Designing an antibody against a DUF2007 domain

The target is a DUF2007 domain-containing protein from Bacteroidota, possibly just one domain of it. Its binding site spans strands, helices and nearby loops, mixing hydrophobic and charged side chains. Every structure and outcome here is a computational prediction, and none comes from an assay.

The target sequence is: MAADELIHIYSGSFLNAQFVANVLDENNIKCMVKDDYQNSIIAGWVSPGSENSVRVFVAKKDVEAAKEVIKNARD

The starting antibody Fv is: VH: QVQLQESGPGLVKPSETLSLTCTVSGFSISNSHLSWIRQPPGKGLEWIGYIDGGGYPEFHSPLKSRVTISVDTSKNQFSLKLSSVTAADTAVYYCAKDDERARVDFFNTNWLAYWGQGTLVTVSS VL: DIQMTQSPSSLSASVGDRVTITCRASENILDDLAWYQQKQGKAPKLLLYAADNRADGVPSRFSGSGSGTDYTLTISSLQPEDFATYFCQHDLYTPWTFGQGTKLEIK

Modelled complex:
Amino acid sequence: MAADELIHIYSGSFLNAQFVANVLDENNIKCMVKDDYQNSIIAGWVSPGSENSVRVFVAKKDVEAAKEVIKNARD
Amino acid sequence: QVQLQESGPGLVKPSETLSLTCTVSGFSISNSHLSWIRQPPGKGLEWIGYIDGGGYPEFHSPLKSRVTISVDTSKNQFSLKLSSVTAADTAVYYCAKDDERARVDFFNTNWLAYWGQGTLVTVSS
Amino acid sequence: DIQMTQSPSSLSASVGDRVTITCRASENILDDLAWYQQKQGKAPKLLLYAADNRADGVPSRFSGSGSGTDYTLTISSLQPEDFATYFCQHDLYTPWTFGQGTKLEIK
Repeated sequence: MAADELIHIYSGSFLNAQFVANVLDENNIKCMVKDDYQNSIIAGWVSPGSENSVRVFVAKKDVEAAKEVIKNARD
Repeated sequence: QVQLQESGPGLVKPSETLSLTCTVSGFSISNSHLSWIRQPPGKGLEWIGYIDGGGYPEFHSPLKSRVTISVDTSKNQFSLKLSSVTAADTAVYYCAKDDERARVDFFNTNWLAYWGQGTLVTVSS
Repeated sequence: DIQMTQSPSSLSASVGDRVTITCRASENILDDLAWYQQKQGKAPKLLLYAADNRADGVPSRFSGSGSGTDYTLTISSLQPEDFATYFCQHDLYTPWTFGQGTKLEIK
């Protein structure tokens, strides 16, 4: 993916990020998942149990579809 | 109770670095979307950038090369640095926080429910 | 980047009037639209989020509508404290741009 094509759509816990990634995969939407827990520890401001350490990205072209499928799966 | 307060010098010389601090209380920085917004006198609002709940900043592209956003959780502070300023950077600067209760659970959103009172920064020789 | 265009840029109205302000996005923003009220010399205040949800403490005379690219803020019966500048903002993906603002003045 070109650098301008990835859009950060979600930050959260590992479990919630995994749910988001699974919903996207079930709908044939590729995503990238970054687990930044180690970076938070290294930077020295990690509170134990930080819930926002995992980020999910999709291509810009997929943002509308991603939002729709995630919204529908939540319901 | 959520509180945000901007502080920093009101006058900055051209080509220098504008440096502002937002002191916060009543919430955890690590679980918040914290934004910097500016408003030139008599003009509209411009979103500068934010830091997400995981501690990762994103910036408005035209400003990206000049902007640093950082946090110090031990001091409850959220900071903005803008380098190489010109008169075009004269504005009221606000820090603001989302309301996580209004956040759609599985898609990042950023409705700025809490604002500081703002601080005017003038760039002048 | 998504561009947000408000209409009108300014308007004059009387207490008791029904006022409508529109916001158009350059692409579908999937109801990810907020409205803010800013009184002169003050910070903006969140009025509506997700197109049509009122923030805590916002009077029921403020309502939102629209979908896709076209959104509307309505004040059903204008009060003296409602004279202010109003901004829309999308929050679909960064940058979360604002509209240019609509100044509401007393007639």

Antibody residues carry H: for the heavy chain or L: for the light chain, while target residues have no prefix. Numbering runs sequentially along each chain.

What happens with H:Asn108Leu, in CDR-H3? Predicted binding is about the same, and the starting design stays. Asparagine hydrogen-bonds to His8 and the Ser11 backbone and rests against Ile9 and Tyr10. Leucine lies against His8 and Ile9, keeping the backbone-to-backbone hydrogen bond with Ile9. Nonpolar contact may roughly repay the lost polar bonds.

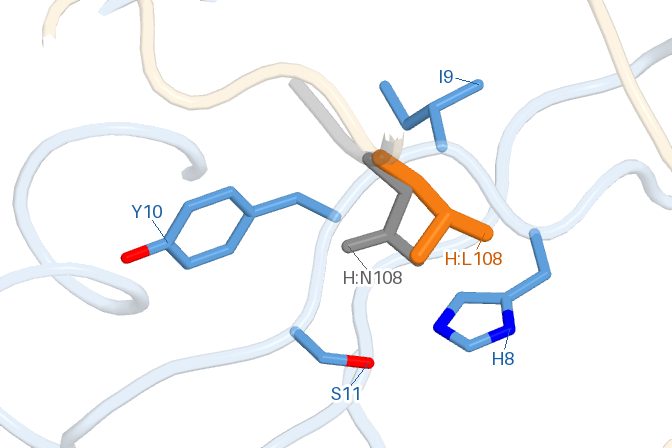
H:Asn108Leu is shown with the old side chain gray, the new one orange, and target residues His8, Ile9, Tyr10 and Ser11 blue. Each close-up shows one of several predicted models, with close polar atoms joined by dashes; only those that persist from model to model count as bonds in the text.

What if two acids become amides, with H:Asp52Asn in CDR-H2 and L:Asp32Gln in CDR-L1? The result is a large predicted loss, and both changes are dropped. H:Asp52 hydrogen-bonds to Ser11, and L:Asp32 forms a salt bridge with Lys67. Amides can hydrogen-bond but lack charge, which may matter at either site. The variant cannot be placed reliably, so its contacts are unknown.

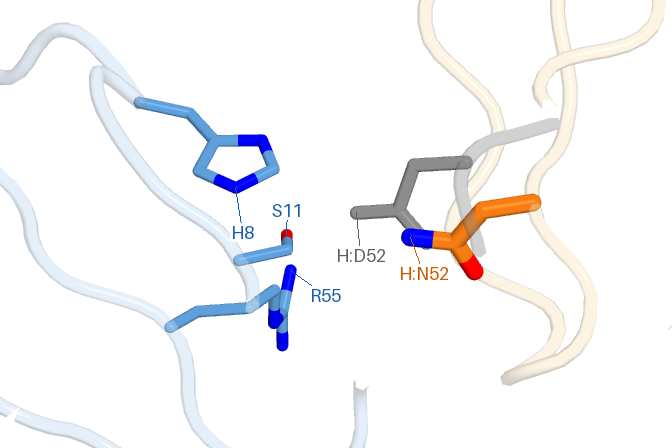
H:Asp52Asn is laid onto the earlier pose beside His8, Ser11 and Arg55.

How does H:Asp52Asn fare with its CDR-H2 neighbour H:Glu58Ile? This pair is predicted to weaken binding sharply and is discarded. H:Glu58 hydrogen-bonds to His8, which an isoleucine side chain cannot do. No dependable pose emerges, and although suspicion falls on the repeated H:Asp52Asn, neither round isolates it.

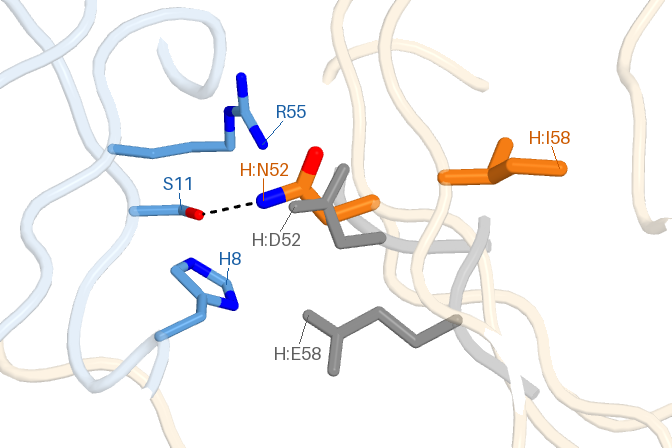
H:Asp52Asn and H:Glu58Ile appear with His8, Ser11 and Arg55.

What does L:Tyr93Leu do in CDR-L3? It brings a predicted loss, so tyrosine stays. The ring lies against Ile7 and Lys60. A smaller leucine may be unable to span them, though its placement is uncertain.

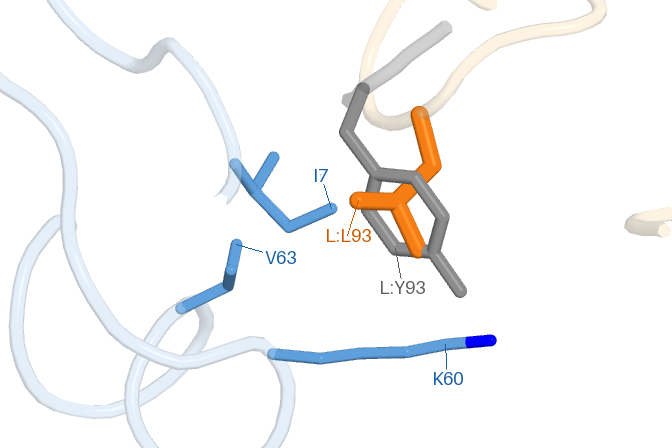
L:Tyr93Leu is shown near Ile7, Lys60 and Val63.

Where do H:Tyr56Phe in CDR-H2 and L:Asp32Phe take us? To a large predicted loss, and neither is kept. H:Tyr56 touches Asp36 and Arg55 and hydrogen-bonds to the Asp36 backbone. The changes remove its hydroxyl along with the acid facing Lys67. Either could matter, and there is no trustworthy pose to consult.

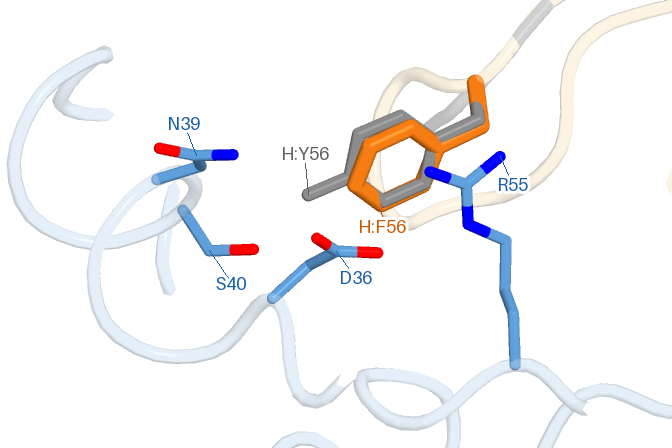
H:Tyr56Phe is overlaid on the earlier pose with Asp36, Asn39, Ser40 and Arg55.

What about smaller side chains, H:Asn108Ser with L:Asp32Ala? Binding is predicted to weaken greatly, so we set them aside. The new contacts are unresolved, but serine may fall short of His8 and Ser11, and alanine cannot form a salt bridge with Lys67. Once more, a loss accompanies removal of that light-chain acid.

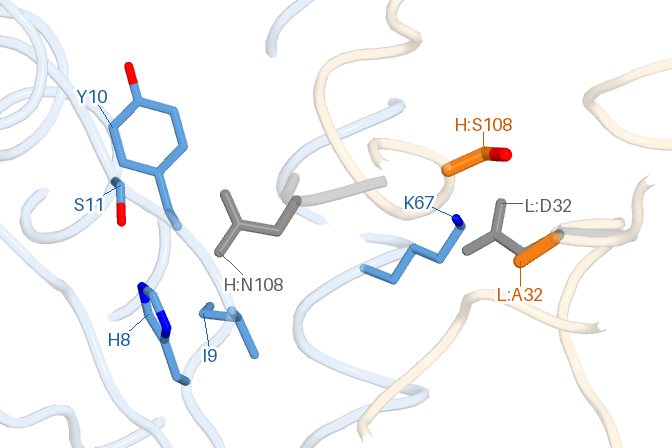
H:Asn108Ser and L:Asp32Ala are laid onto the earlier pose with His8, Ile9, Ser11 and Lys67.

How does the site respond to L:Leu30Phe in CDR-L1? With a large predicted loss, which leaves leucine in place. Leucine fits against Glu64 and Lys67 on a target helix. A rigid ring may be too bulky there, although without a reliable pose that remains an inference.

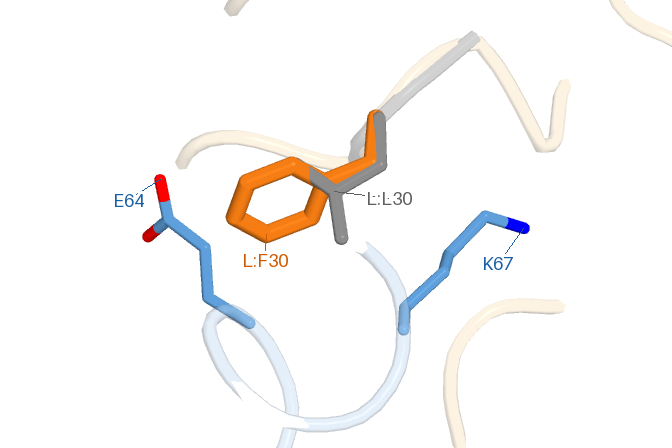
L:Leu30Phe is superimposed on the earlier pose beside Glu64 and Lys67.

And L:Asn28Thr, in the same loop? It is predicted to weaken binding and is not retained. Asparagine only grazes Glu64, and threonine's position is uncertain, so the contacts do not explain this result.

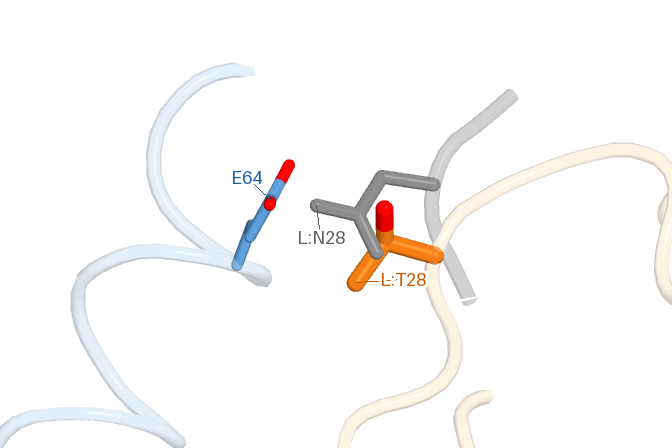
L:Asn28Thr is drawn with Glu64.

What follows from L:Asp32Glu together with L:Leu92Phe in CDR-L3? A predicted gain, making this the best design so far. Glutamate preserves the Lys67 salt bridge and also lies against that lysine. Where leucine touched Val63, phenylalanine covers Val63, Glu64 and Lys67, and its backbone hydrogen-bonds to Lys67. Elsewhere, H:Phe107 trades Ile9 for Ile70 and Lys71, and H:Asn108 loses contact with Tyr10. Fuller coverage of the helix probably helps, but neither change can take sole credit.

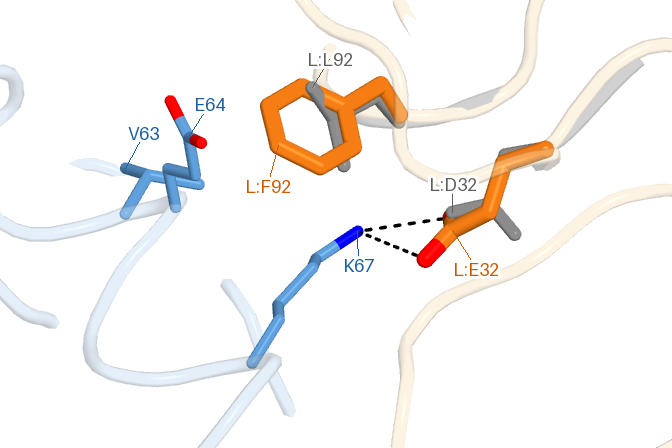
L:Leu92Phe and L:Asp32Glu appear with Val63, Glu64 and Lys67.

Building on that design, what do H:Tyr56Arg and L:Tyr93Trp do? They produce a large predicted loss, and both tyrosines stay. Arginine might be repelled by Arg55 despite the nearby Asp36, while tryptophan might crowd Ile7 and Lys60. The modelled complex is too uncertain to decide.

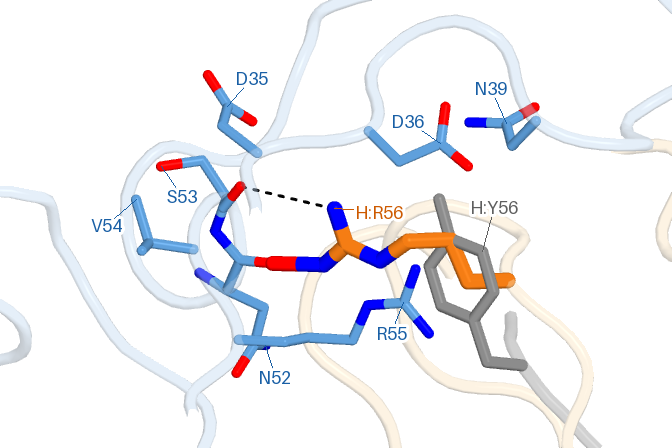
H:Tyr56Arg is shown among target residues including Asp36, Asn39, Asn52 and Arg55.

What comes of H:Asp105Glu and H:Phe107Leu, both in CDR-H3? They are predicted to strengthen binding, and both carry forward. Leucine keeps the ring's contacts with Lys67, Ile70 and Lys71. H:Asp105 only brushes Lys71 and Arg74, and glutamate brushes just Arg74. Around them, H:Val104 gains contact with Arg74 and L:Glu32 adds a salt bridge to Lys71, while H:Phe106 loses Ile70. The benefit may therefore be indirect, arising as neighbours settle differently.

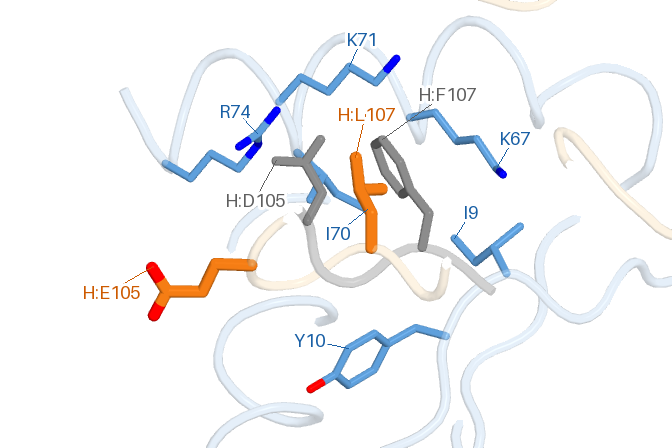
H:Phe107Leu and H:Asp105Glu are drawn with target residues including Lys67, Ile70, Lys71 and Arg74.

How do L:Leu30Tyr and L:Glu32Trp compare with the best design so far? The predicted loss is large, and they are rejected. L:Leu30 now touches Glu64, Lys67 and Glu68, with a backbone hydrogen bond to Lys71, while L:Glu32 bridges Lys67 and Lys71. The variant has no convincing pose, but lost charge and added bulk are plausible causes, the latter echoing L:Leu30Phe.

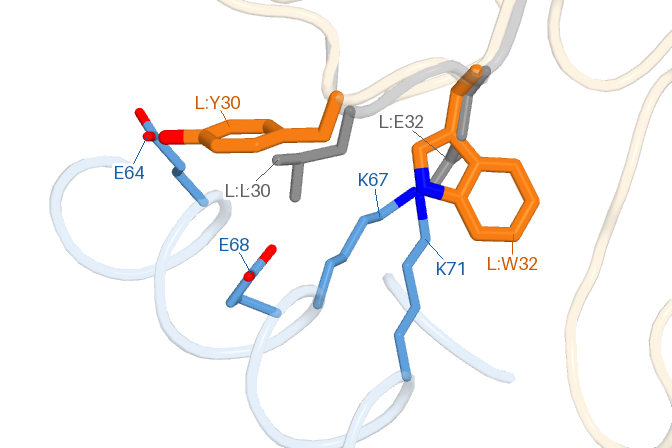
L:Leu30Tyr and L:Glu32Trp are overlaid on the earlier pose with Glu64, Lys67, Glu68 and Lys71.

What if H:Asn108Leu returns, alongside H:Val104Asp in CDR-H3? This round gives a predicted gain, and both changes join the best design so far. Aspartate turns valine's simple contact with Arg74 into a salt bridge. H:Asn108 by now only rests against Tyr10, whereas leucine contacts His8 and Ile9 and restores the backbone bond to Ile9. It is tempting to credit the acid, since leucine alone was neutral earlier, but leucine's surroundings have changed too.

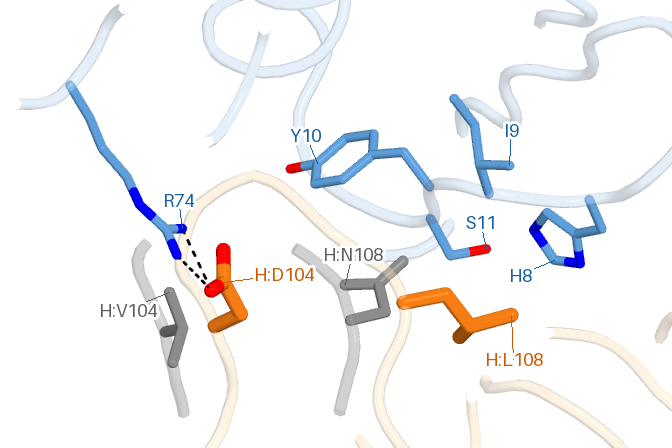
H:Asn108Leu and H:Val104Asp appear with His8, Ile9, Tyr10, Ser11 and Arg74.

Which way do L:Glu32Pro and L:Phe92Tyr move things? They are predicted to weaken binding, so neither stays. Proline makes no consistent target contact, giving up the salt bridges to Lys67 and Lys71. Tyrosine still meets Val63 and Lys67 but swaps packing against Glu64 for a hydrogen bond to its backbone, and L:Asn28 also stops packing against Glu64. The missing salt bridges seem the likeliest cause.

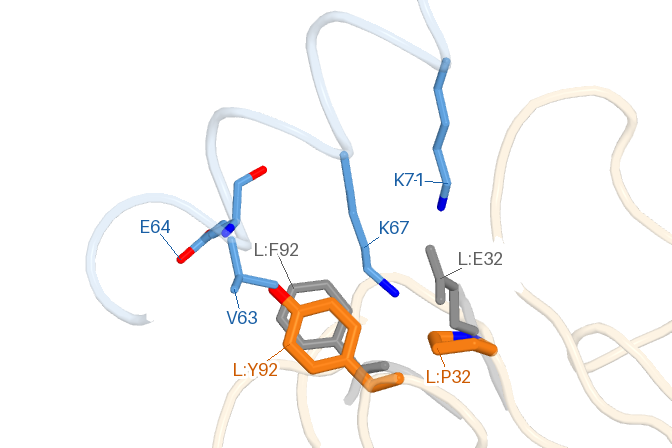
L:Phe92Tyr and L:Glu32Pro are shown with Val63, Glu64, Lys67 and Lys71.

What happens when H:Tyr56Phe is paired with the reversion L:Phe92Leu? We get a predicted loss and keep the previous residues. H:Phe56 still touches Asp36 and Arg55 but loses the hydrogen bond to Asp36. L:Leu92 holds Val63 and Lys67 but lets go of Glu64. Either loss may contribute, and a new hydrogen bond from H:Asn31 to Asn52 apparently does not compensate.

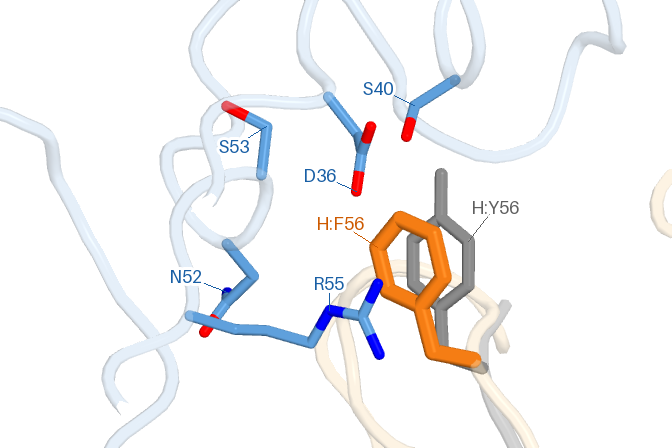
H:Tyr56Phe is drawn with Asp36, Ser40, Asn52, Ser53 and Arg55.

What does L:Asp91Ile do in CDR-L3? It is predicted to strengthen binding and is kept. Both side chains merely skim Lys67, so the contacts offer no explanation. Isoleucine might suit the antibody's own loop packing, but that is conjecture.

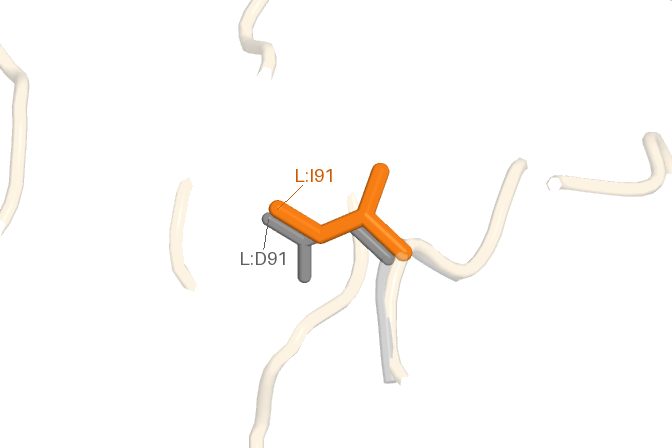
L:Asp91Ile is shown with no target residue near enough to draw.

The best design overall shows a large predicted gain over the start, with a confidently modelled interface. It carries H:Val104Asp, H:Asp105Glu, H:Phe107Leu, H:Asn108Leu, L:Asp32Glu, L:Asp91Ile and L:Leu92Phe.

Its sequence is: VH: QVQLQESGPGLVKPSETLSLTCTVSGFSISNSHLSWIRQPPGKGLEWIGYIDGGGYPEFHSPLKSRVTISVDTSKNQFSLKLSSVTAADTAVYYCAKDDERARDEFLLTNWLAYWGQGTLVTVSS VL: DIQMTQSPSSLSASVGDRVTITCRASENILDELAWYQQKQGKAPKLLLYAADNRADGVPSRFSGSGSGTDYTLTISSLQPEDFATYFCQHIFYTPWTFGQGTKLEIK

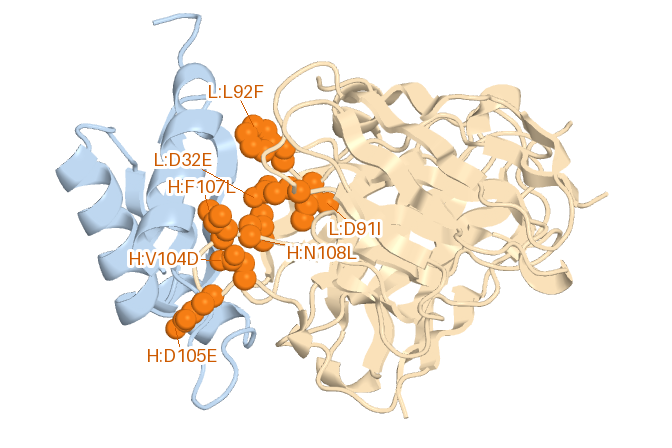
The final complex shows the target in pale blue, the binder in pale orange, and side chains that differ from the start as orange spheres.

So what does this target want from a binder? The predictions favor acids facing its basic helix residues, with L:Glu32 at Lys67 and Lys71 and H:Asp104 at Arg74. They favor hydrophobic cover around those charges: an aromatic L:Phe92 over Val63, Glu64 and Lys67, compact L:Leu30 and H:Leu107 along the helix, and H:Phe106 against Asn16, Phe19, Val20 and Arg74. At the strands, H:Leu108 pairs its backbone with Ile9, H:Asp52 and H:Glu58 hydrogen-bond to Ser11 and His8, L:Tyr93 spans Ile7 and Lys60, and H:Tyr56 lies against Arg55 and the loop residue Asp36. At the margin, they prefer L:Ile91 to an acid.

The predictions argue against aromatic rings in place of L:Leu30, leucine in place of L:Tyr93 and threonine in place of L:Asn28. They also discourage removing the acid of L:Glu32 or H:Asp52, or replacing H:Tyr56, although that evidence comes entirely from paired changes.